Mutations in a minibinder against a Bacteroidota thioredoxin domain-containing protein

The target was a thioredoxin domain-containing protein from Bacteroidota, or possibly one domain of it.

Target sequence: MKTVKSIFTSMILALMVSASVMAQSEPKVVAVVNKADWCPVCQANGERAMAAFMNNNKDGAIKFVANDLTSTETRDKSAEELKSVGLEQAAGKVQGTGLVSFYNPKTKTLLNQISVASSDAELVAAMLTAKKEIK

Starting binder sequence: MSDKEKLELIKEYLKEAKEAKRFLSKVFADNPKMMSYLDRFEYLIDKLWDYVENNDEYDYDTREMLMDVMNLREYLKRKYEEKLAQ

Computed backbone of the complex, before any changes:
Amino acid sequence: MKTVKSIFTSMILALMVSASVMAQSEPKVVAVVNKADWCPVCQANGERAMAAFMNNNKDGAIKFVANDLTSTETRDKSAEELKSVGLEQAAGKVQGTGLVSFYNPKTKTLLNQISVASSDAELVAAMLTAKKEIK
Amino acid sequence: MSDKEKLELIKEYLKEAKEAKRFLSKVFADNPKMMSYLDRFEYLIDKLWDYVENNDEYDYDTREMLMDVMNLREYLKRKYEEKLAQ
Repeated sequence: MKTVKSIFTSMILALMVSASVMAQSEPKVVAVVNKADWCPVCQANGERAMAAFMNNNKDGAIKFVANDLTSTETRDKSAEELKSVGLEQAAGKVQGTGLVSFYNPKTKTLLNQISVASSDAELVAAMLTAKKEIK
Repeated sequence: MSDKEKLELIKEYLKEAKEAKRFLSKVFADNPKMMSYLDRFEYLIDKLWDYVENNDEYDYDTREMLMDVMNLREYLKRKYEEKLAQ
């Protein structure tokens, strides 16, 4: 009776609210993370750096893409992902591991770059710089 | 030390790294995961060699590529030492 209609209505509203909350605007910046299992800077700093980034990316303005350079297989898989965001050539020019490169995905231009060994404050500042450069 | 002298030292290091790759490929021949790392190691060596052959400067990219070769070589050395300890 009332219970069946109320459950149905609540389910529909919950689905509508959930869909609205999960809908995100397209990211303005793509950050490419050059990493490898054999990279000491990555081993020492990787988890900390990613936590700093994620804690300061609640608006979803920056999309993070892993460029895993551990082996030929991981590098080739990463290149496919980079190609899907249009950044394979631009990211392929960047040498080294333990680096984060921020790109404008439309123009393919490098906006900013930072080592994961940097402090949390410096990592967050690099994000803000990249977001500012797009505007 | 001049950039020319640095690049010559890098070439000598890469020759030694290539010898290490050949040796470790025999040691790890039946280990597909280690062979995939050794394939990557050879790629990094060859890439840096090519770059140094076509550039006269010790630039930022040379330094980064050299660090990657050195880091992977050290990783492979530790894996070899672990294998010997078994």

All structures and outcomes were computed, and none was measured by experiment.

In trial 1, Y37D/Y60D made for a far worse predicted binder than the starting design. Binder Y37, on helix 2, had hydrogen-bonded to target D37 and rested against T70 and S71, while binder Y60, on helix 3, had grazed target L99 and Q113. The variant could not be placed reliably. Repulsion from target D37 may have contributed, but neither mutation was tested alone.

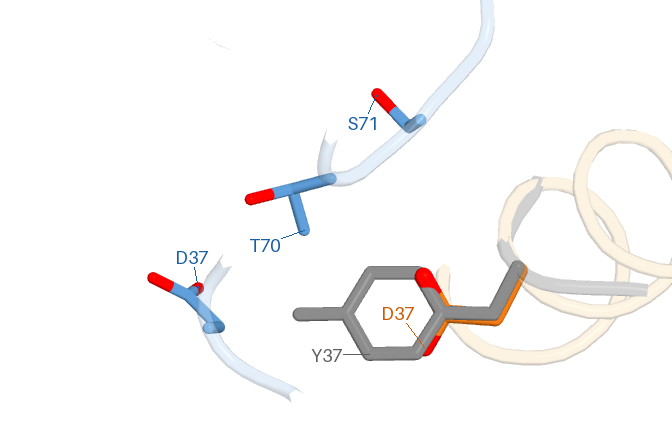
Y37D overlaid on the earlier pose, with the old side chain gray, the new one orange and target D37, T70 and S71 blue. The close-ups each come from a single predicted structure, whose polar contacts are dashed; the text counts only contacts that most of the models share.

In trial 2, M65Q greatly weakened the predicted interaction. Binder M65, on helix 3, had lain against target Q95, and no dependable binding mode emerged with glutamine, suggesting that this contact needed a nonpolar side chain.

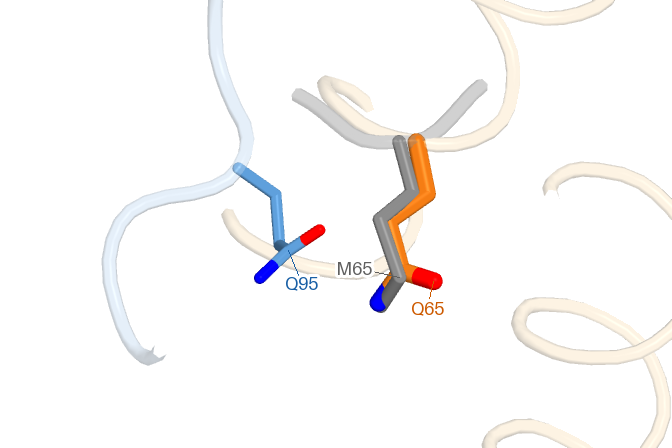
M65Q beside target Q95.

In trial 3, S36D/R40K amounted to a large predicted setback. On binder helix 2, S36 had brushed target S71 and T72, while R40 had contacted target L69 and S71 and hydrogen-bonded to the L69 backbone. The variant's placement was uncertain, and the loss could not be assigned to either mutation.

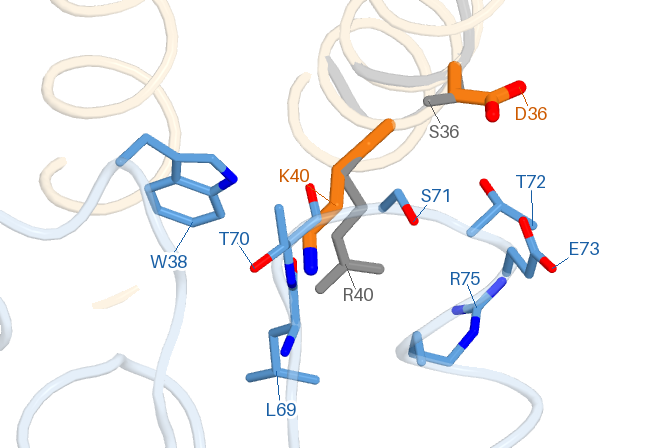
S36D/R40K overlaid on the earlier pose, near target W38, L69 to E73 and R75.

With D39L in place in trial 4, predicted binding was far weaker than for the current lead, still the starting design. Binder D39, on helix 2, had only skimmed target T72, yet leucine left no reliable pose. So light a contact did not explain the loss.

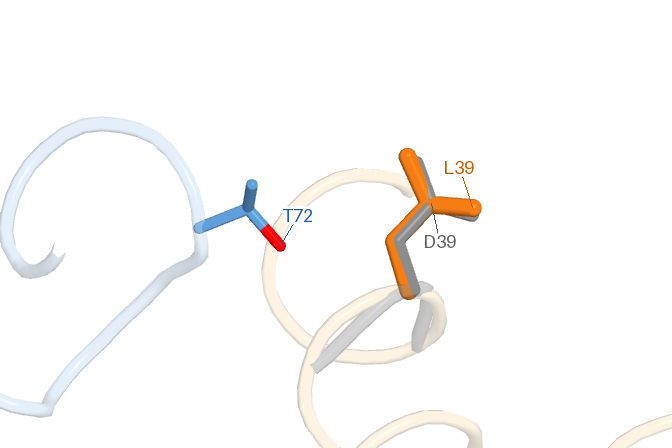
D39L overlaid on the earlier pose, beside target T72.

In trial 5, D68Y gave a much poorer predicted binder. Binder D68, on helix 3, had fitted against target W38 and G96 and hydrogen-bonded to T97. The variant found no convincing pose, perhaps because a bulky ring could not reproduce that short polar link.

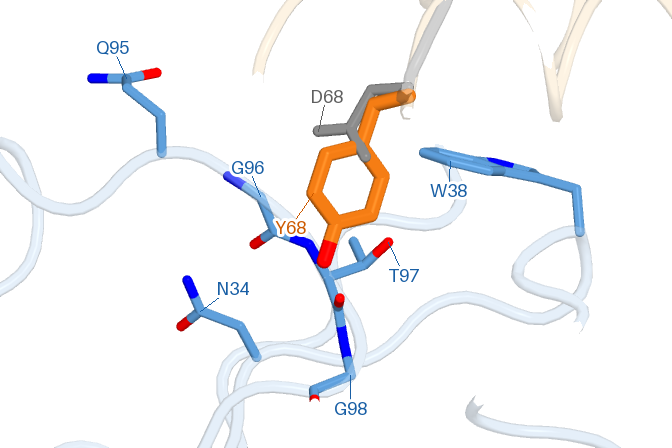
D68Y overlaid on the earlier pose, among target N34, W38 and Q95 to G98.

In trial 6, R40F greatly strengthened the predicted interaction. Binder R40 had bonded to the target L69 backbone but also held its positive charge near target R75. Phenylalanine gave up that bond and spread across target W38, L69, T70, S71, T72 and R75. Broader packing and relief of charge repulsion probably outweighed the lost bond, and this variant became the current lead.

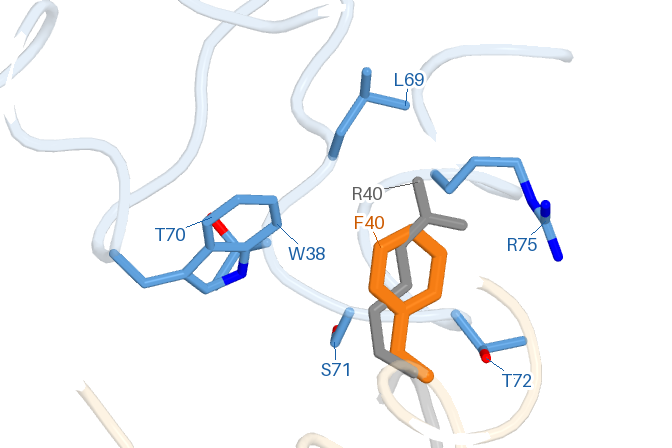
R40F among target W38, L69 to T72 and R75.

In trial 7, L72I was a large computed setback. Both side chains, on binder helix 3, met target W38, so the contacts offered no explanation. Isoleucine branches closer to the backbone and may have suited the helix or the indole surface less well.

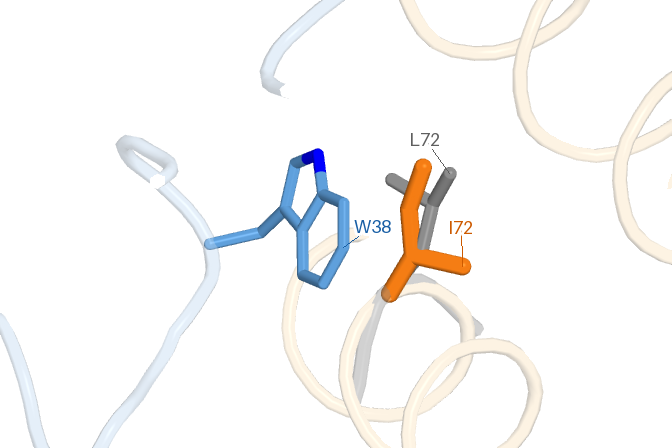
L72I beside target W38.

With Y75F in trial 8, modelled binding was about the same as for the current lead. Either ring on binder helix 3 lay against target W38, so the hydroxyl appeared dispensable. Binder F40 lost its contact with target T70, and the mutation was not kept.

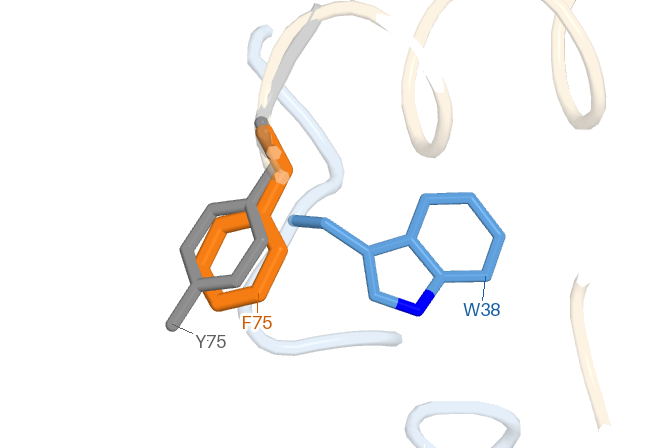
Y75F beside target W38.

In trial 9, D61G made for a worse predicted binder. Binder D61, on helix 3, had leaned on target Q95, which glycine scarcely reached. The diminished contact, or glycine's tendency to loosen helices, may have been responsible.

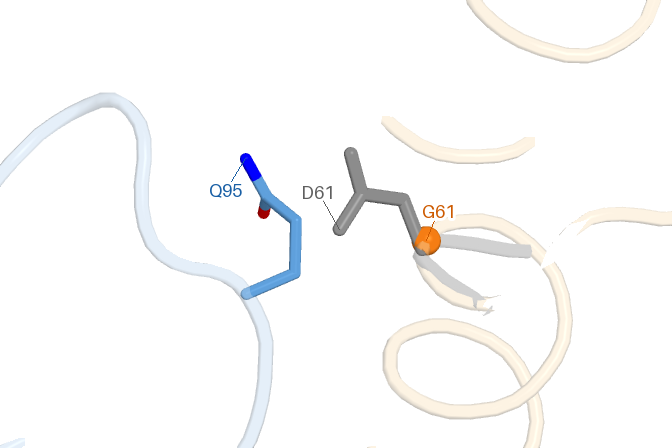
D61G beside target Q95.

In trial 10, F40L sharply weakened the predicted interaction. Leucine retained contact with target W38, S71, T72 and R75 but not with L69 or T70. Hydrophobicity alone seemed insufficient, as the flat phenyl ring had covered more of this target loop.

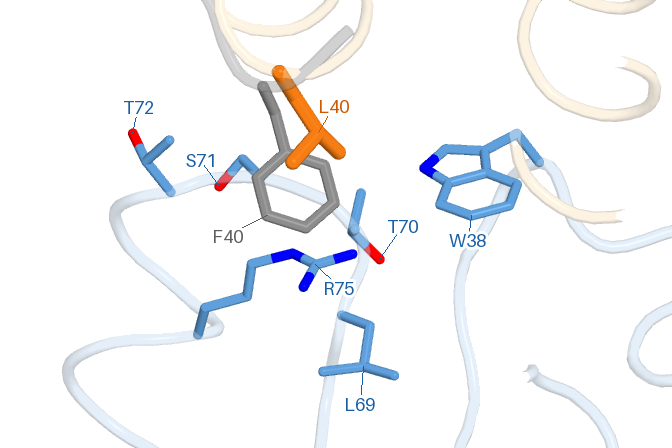
F40L among target W38, L69 to T72 and R75.

In trial 11, D61E was a predicted setback. Glutamate preserved the charge and the contact with target Q95, while binder F40 slipped off target T70. The same slip had been harmless in trial 8, so the contacts left this result unexplained.

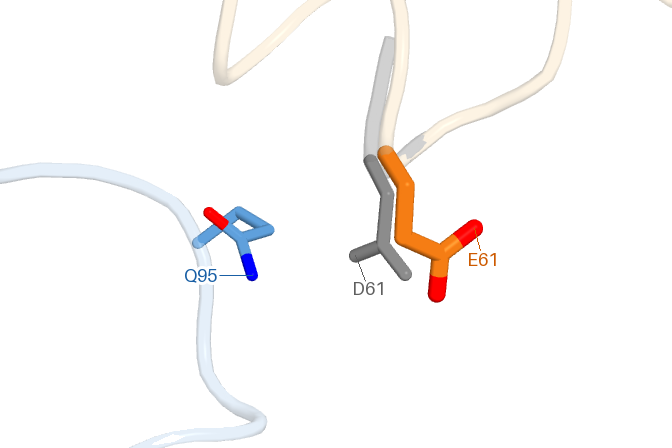
D61E beside target Q95.

With N71L in trial 12, computed binding was far weaker than for the current lead. Leucine, on binder helix 3, met target W38 and P40 as asparagine had, but binder D68 lost target G96 and binder F40 lost target T70. Replacing the small amide with a bulkier nonpolar group may have shifted how the binder sat.

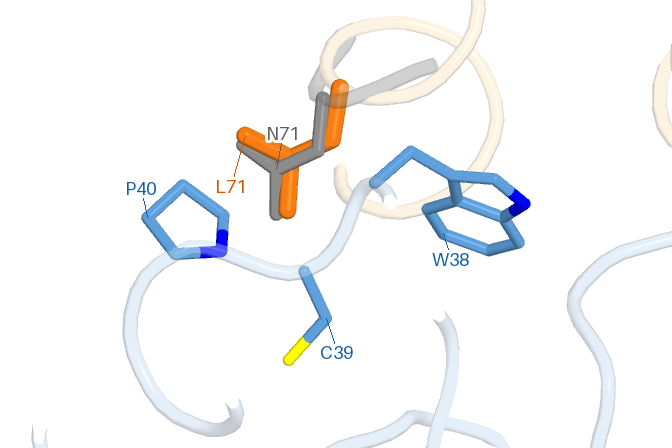
N71L beside target W38, C39 and P40.

In trial 13, K21F/Y60R produced a better predicted binder. Binder position 21, on helix 1, had no persistent target contact before or after. Binder Y60 had grazed target L99, whereas R60 lightly reached Q95, L99 and Q113. Elsewhere, binder S36 gained hydrogen bonds to the backbone of target T72 and E73, and binder F40 bonded through its backbone to target T72 while losing T70. Helix 2 may thus have been better seated, although neither mutation could be credited alone. Both were carried forward.

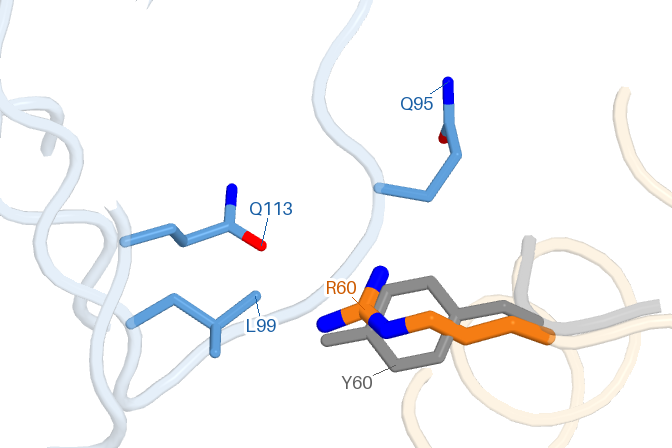
Y60R near target Q95, L99 and Q113.

In trial 14, F40W/D61Y greatly weakened the modelled interaction. Binder W40 kept the phenylalanine's packing partners, added target T70 and bonded to the L69 backbone, while binder Y61 stayed against target Q95. Binder D68 gained bonds to target Q95 and the T97 backbone. However, binder L44 left target W38, binder K47 lost its bond to target Q95, and binder S36 lost its backbone bond to target T72. One or both larger rings may have displaced their neighbours.

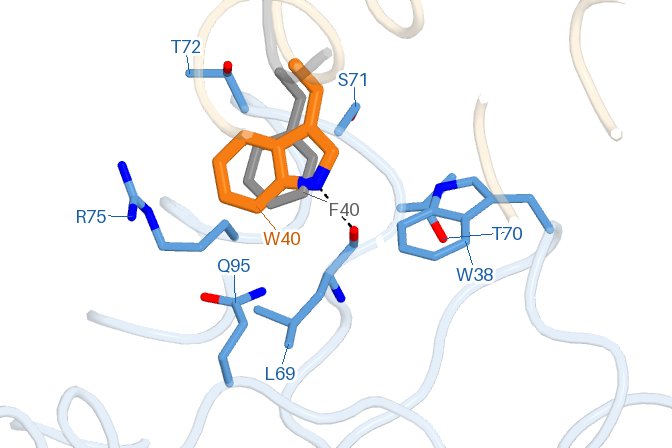
F40W among target W38, L69 to T72, R75 and Q95.

In trial 15, D68A amounted to a large predicted setback. Alanine still touched target W38 but lost G96 and the hydrogen bond to T97. The bonds from binder S36 and F40 to target T72 and E73 also disappeared, and new ones from binder Y37 to target D37 and binder E64 to target G96 did not compensate. Together with D68Y, this suggested a need for a short hydrogen-bond acceptor.

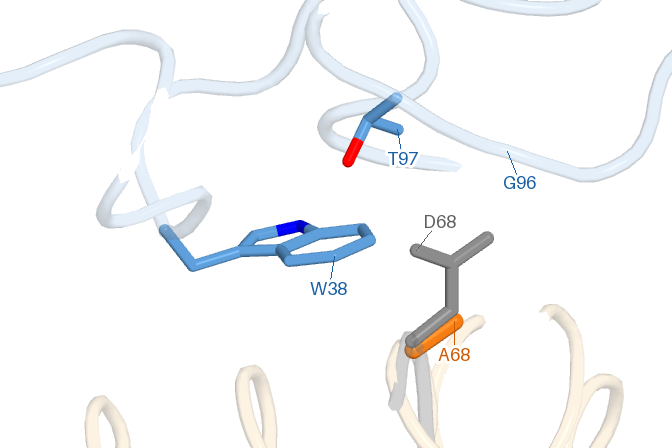
D68A beside target W38, G96 and T97.

With Y37M in trial 16, predicted binding was stronger than for the current lead. In that lead, binder Y37 had rested on target T70 and S71 without its original bond to target D37. Methionine only brushed the same two residues, so the contacts did not explain the gain, though a flexible, uncharged side chain may have been easier to accommodate. The mutation was carried forward.

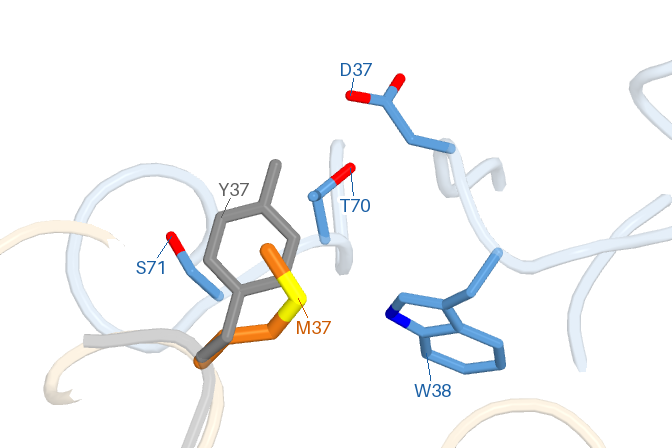
Y37M near target D37, W38, T70 and S71.

In trial 17, Y43Q made for an essentially unchanged binder in the prediction. Binder Y43, on helix 2, had hardly reached target R75, whereas glutamine hydrogen-bonded to it. Binder S36 gained bonds to target T72 as binder F40 lost its own. Polar bonds compete with water, which may have limited their value. The mutation was not kept.

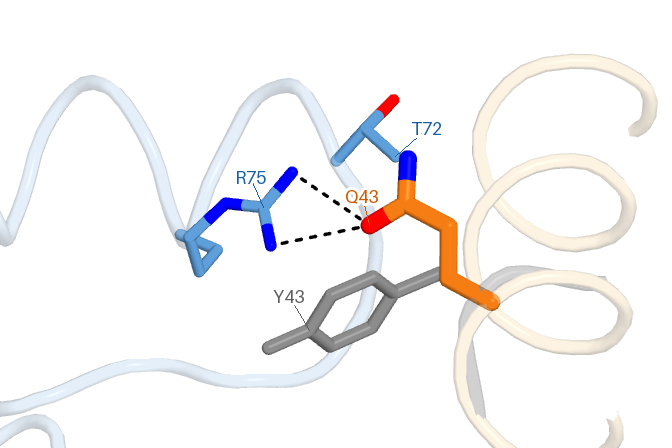
Y43Q near target T72 and R75.

In trial 18, K47Q left the predicted interaction about as it was. Both side chains, on binder helix 2, hydrogen-bonded to target Q95, suggesting that the positive charge was unnecessary. The current lead retained lysine.

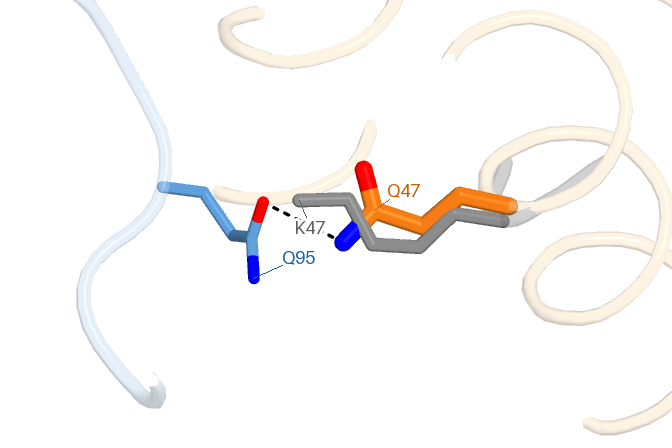
K47Q beside target Q95.

In trial 19, F40M/N71I was a large computed setback. Binder M40 kept target L69, S71, T72 and R75 but lost W38, while binder I71 still met target W38 and P40. Binder S36 also lost its bond to the target E73 backbone. Leucine had fared poorly at each mutated position, so either change could have contributed.

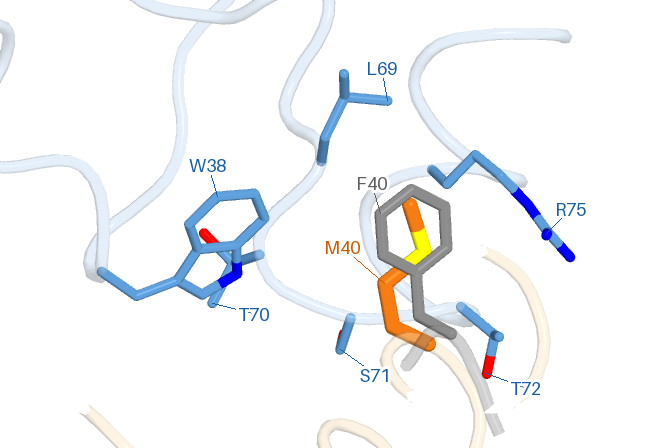
F40M among target W38, L69 to T72 and R75.

The best design overall carried K21F/Y37M/R40F/Y60R. It was predicted to bind far better than the starting design, and its interface was modelled with confidence.

Final binder sequence: MSDKEKLELIKEYLKEAKEAFRFLSKVFADNPKMMSMLDFFEYLIDKLWDYVENNDEYDRDTREMLMDVMNLREYLKRKYEEKLAQ

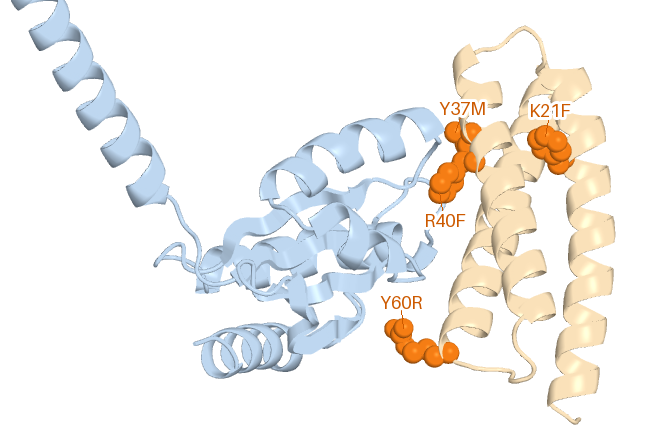
The final complex, with the target pale blue, the binder pale orange and the side chains of K21F/Y37M/R40F/Y60R as orange spheres.

Overall, the predictions favored a binder whose helices 2 and 3 surrounded target W38 with F40, L44, D68, N71, L72 and Y75. The clearest preference was for phenylalanine at binder position 40, covering the target surface from L69 to R75 without a like charge. Nearby, polar binder residues S36 and D39 bonded to target T72, and methionine was preferred to tyrosine at binder position 37. Along target Q95 to T97, the favored binder residues were aspartate at 61 and 68, methionine at 65 and a hydrogen-bonding lysine or glutamine at 47. Binder R60 bonded to target Q113 in the final model, but its benefit was seen only together with K21F.

The predictions tolerated either tyrosine or phenylalanine at binder position 75, and either tyrosine or glutamine at 43. They argued against arginine or leucine at 40, leucine at 39 or 71, glycine or glutamate at 61, glutamine at 65, alanine or tyrosine at 68, and even the conservative isoleucine at 72.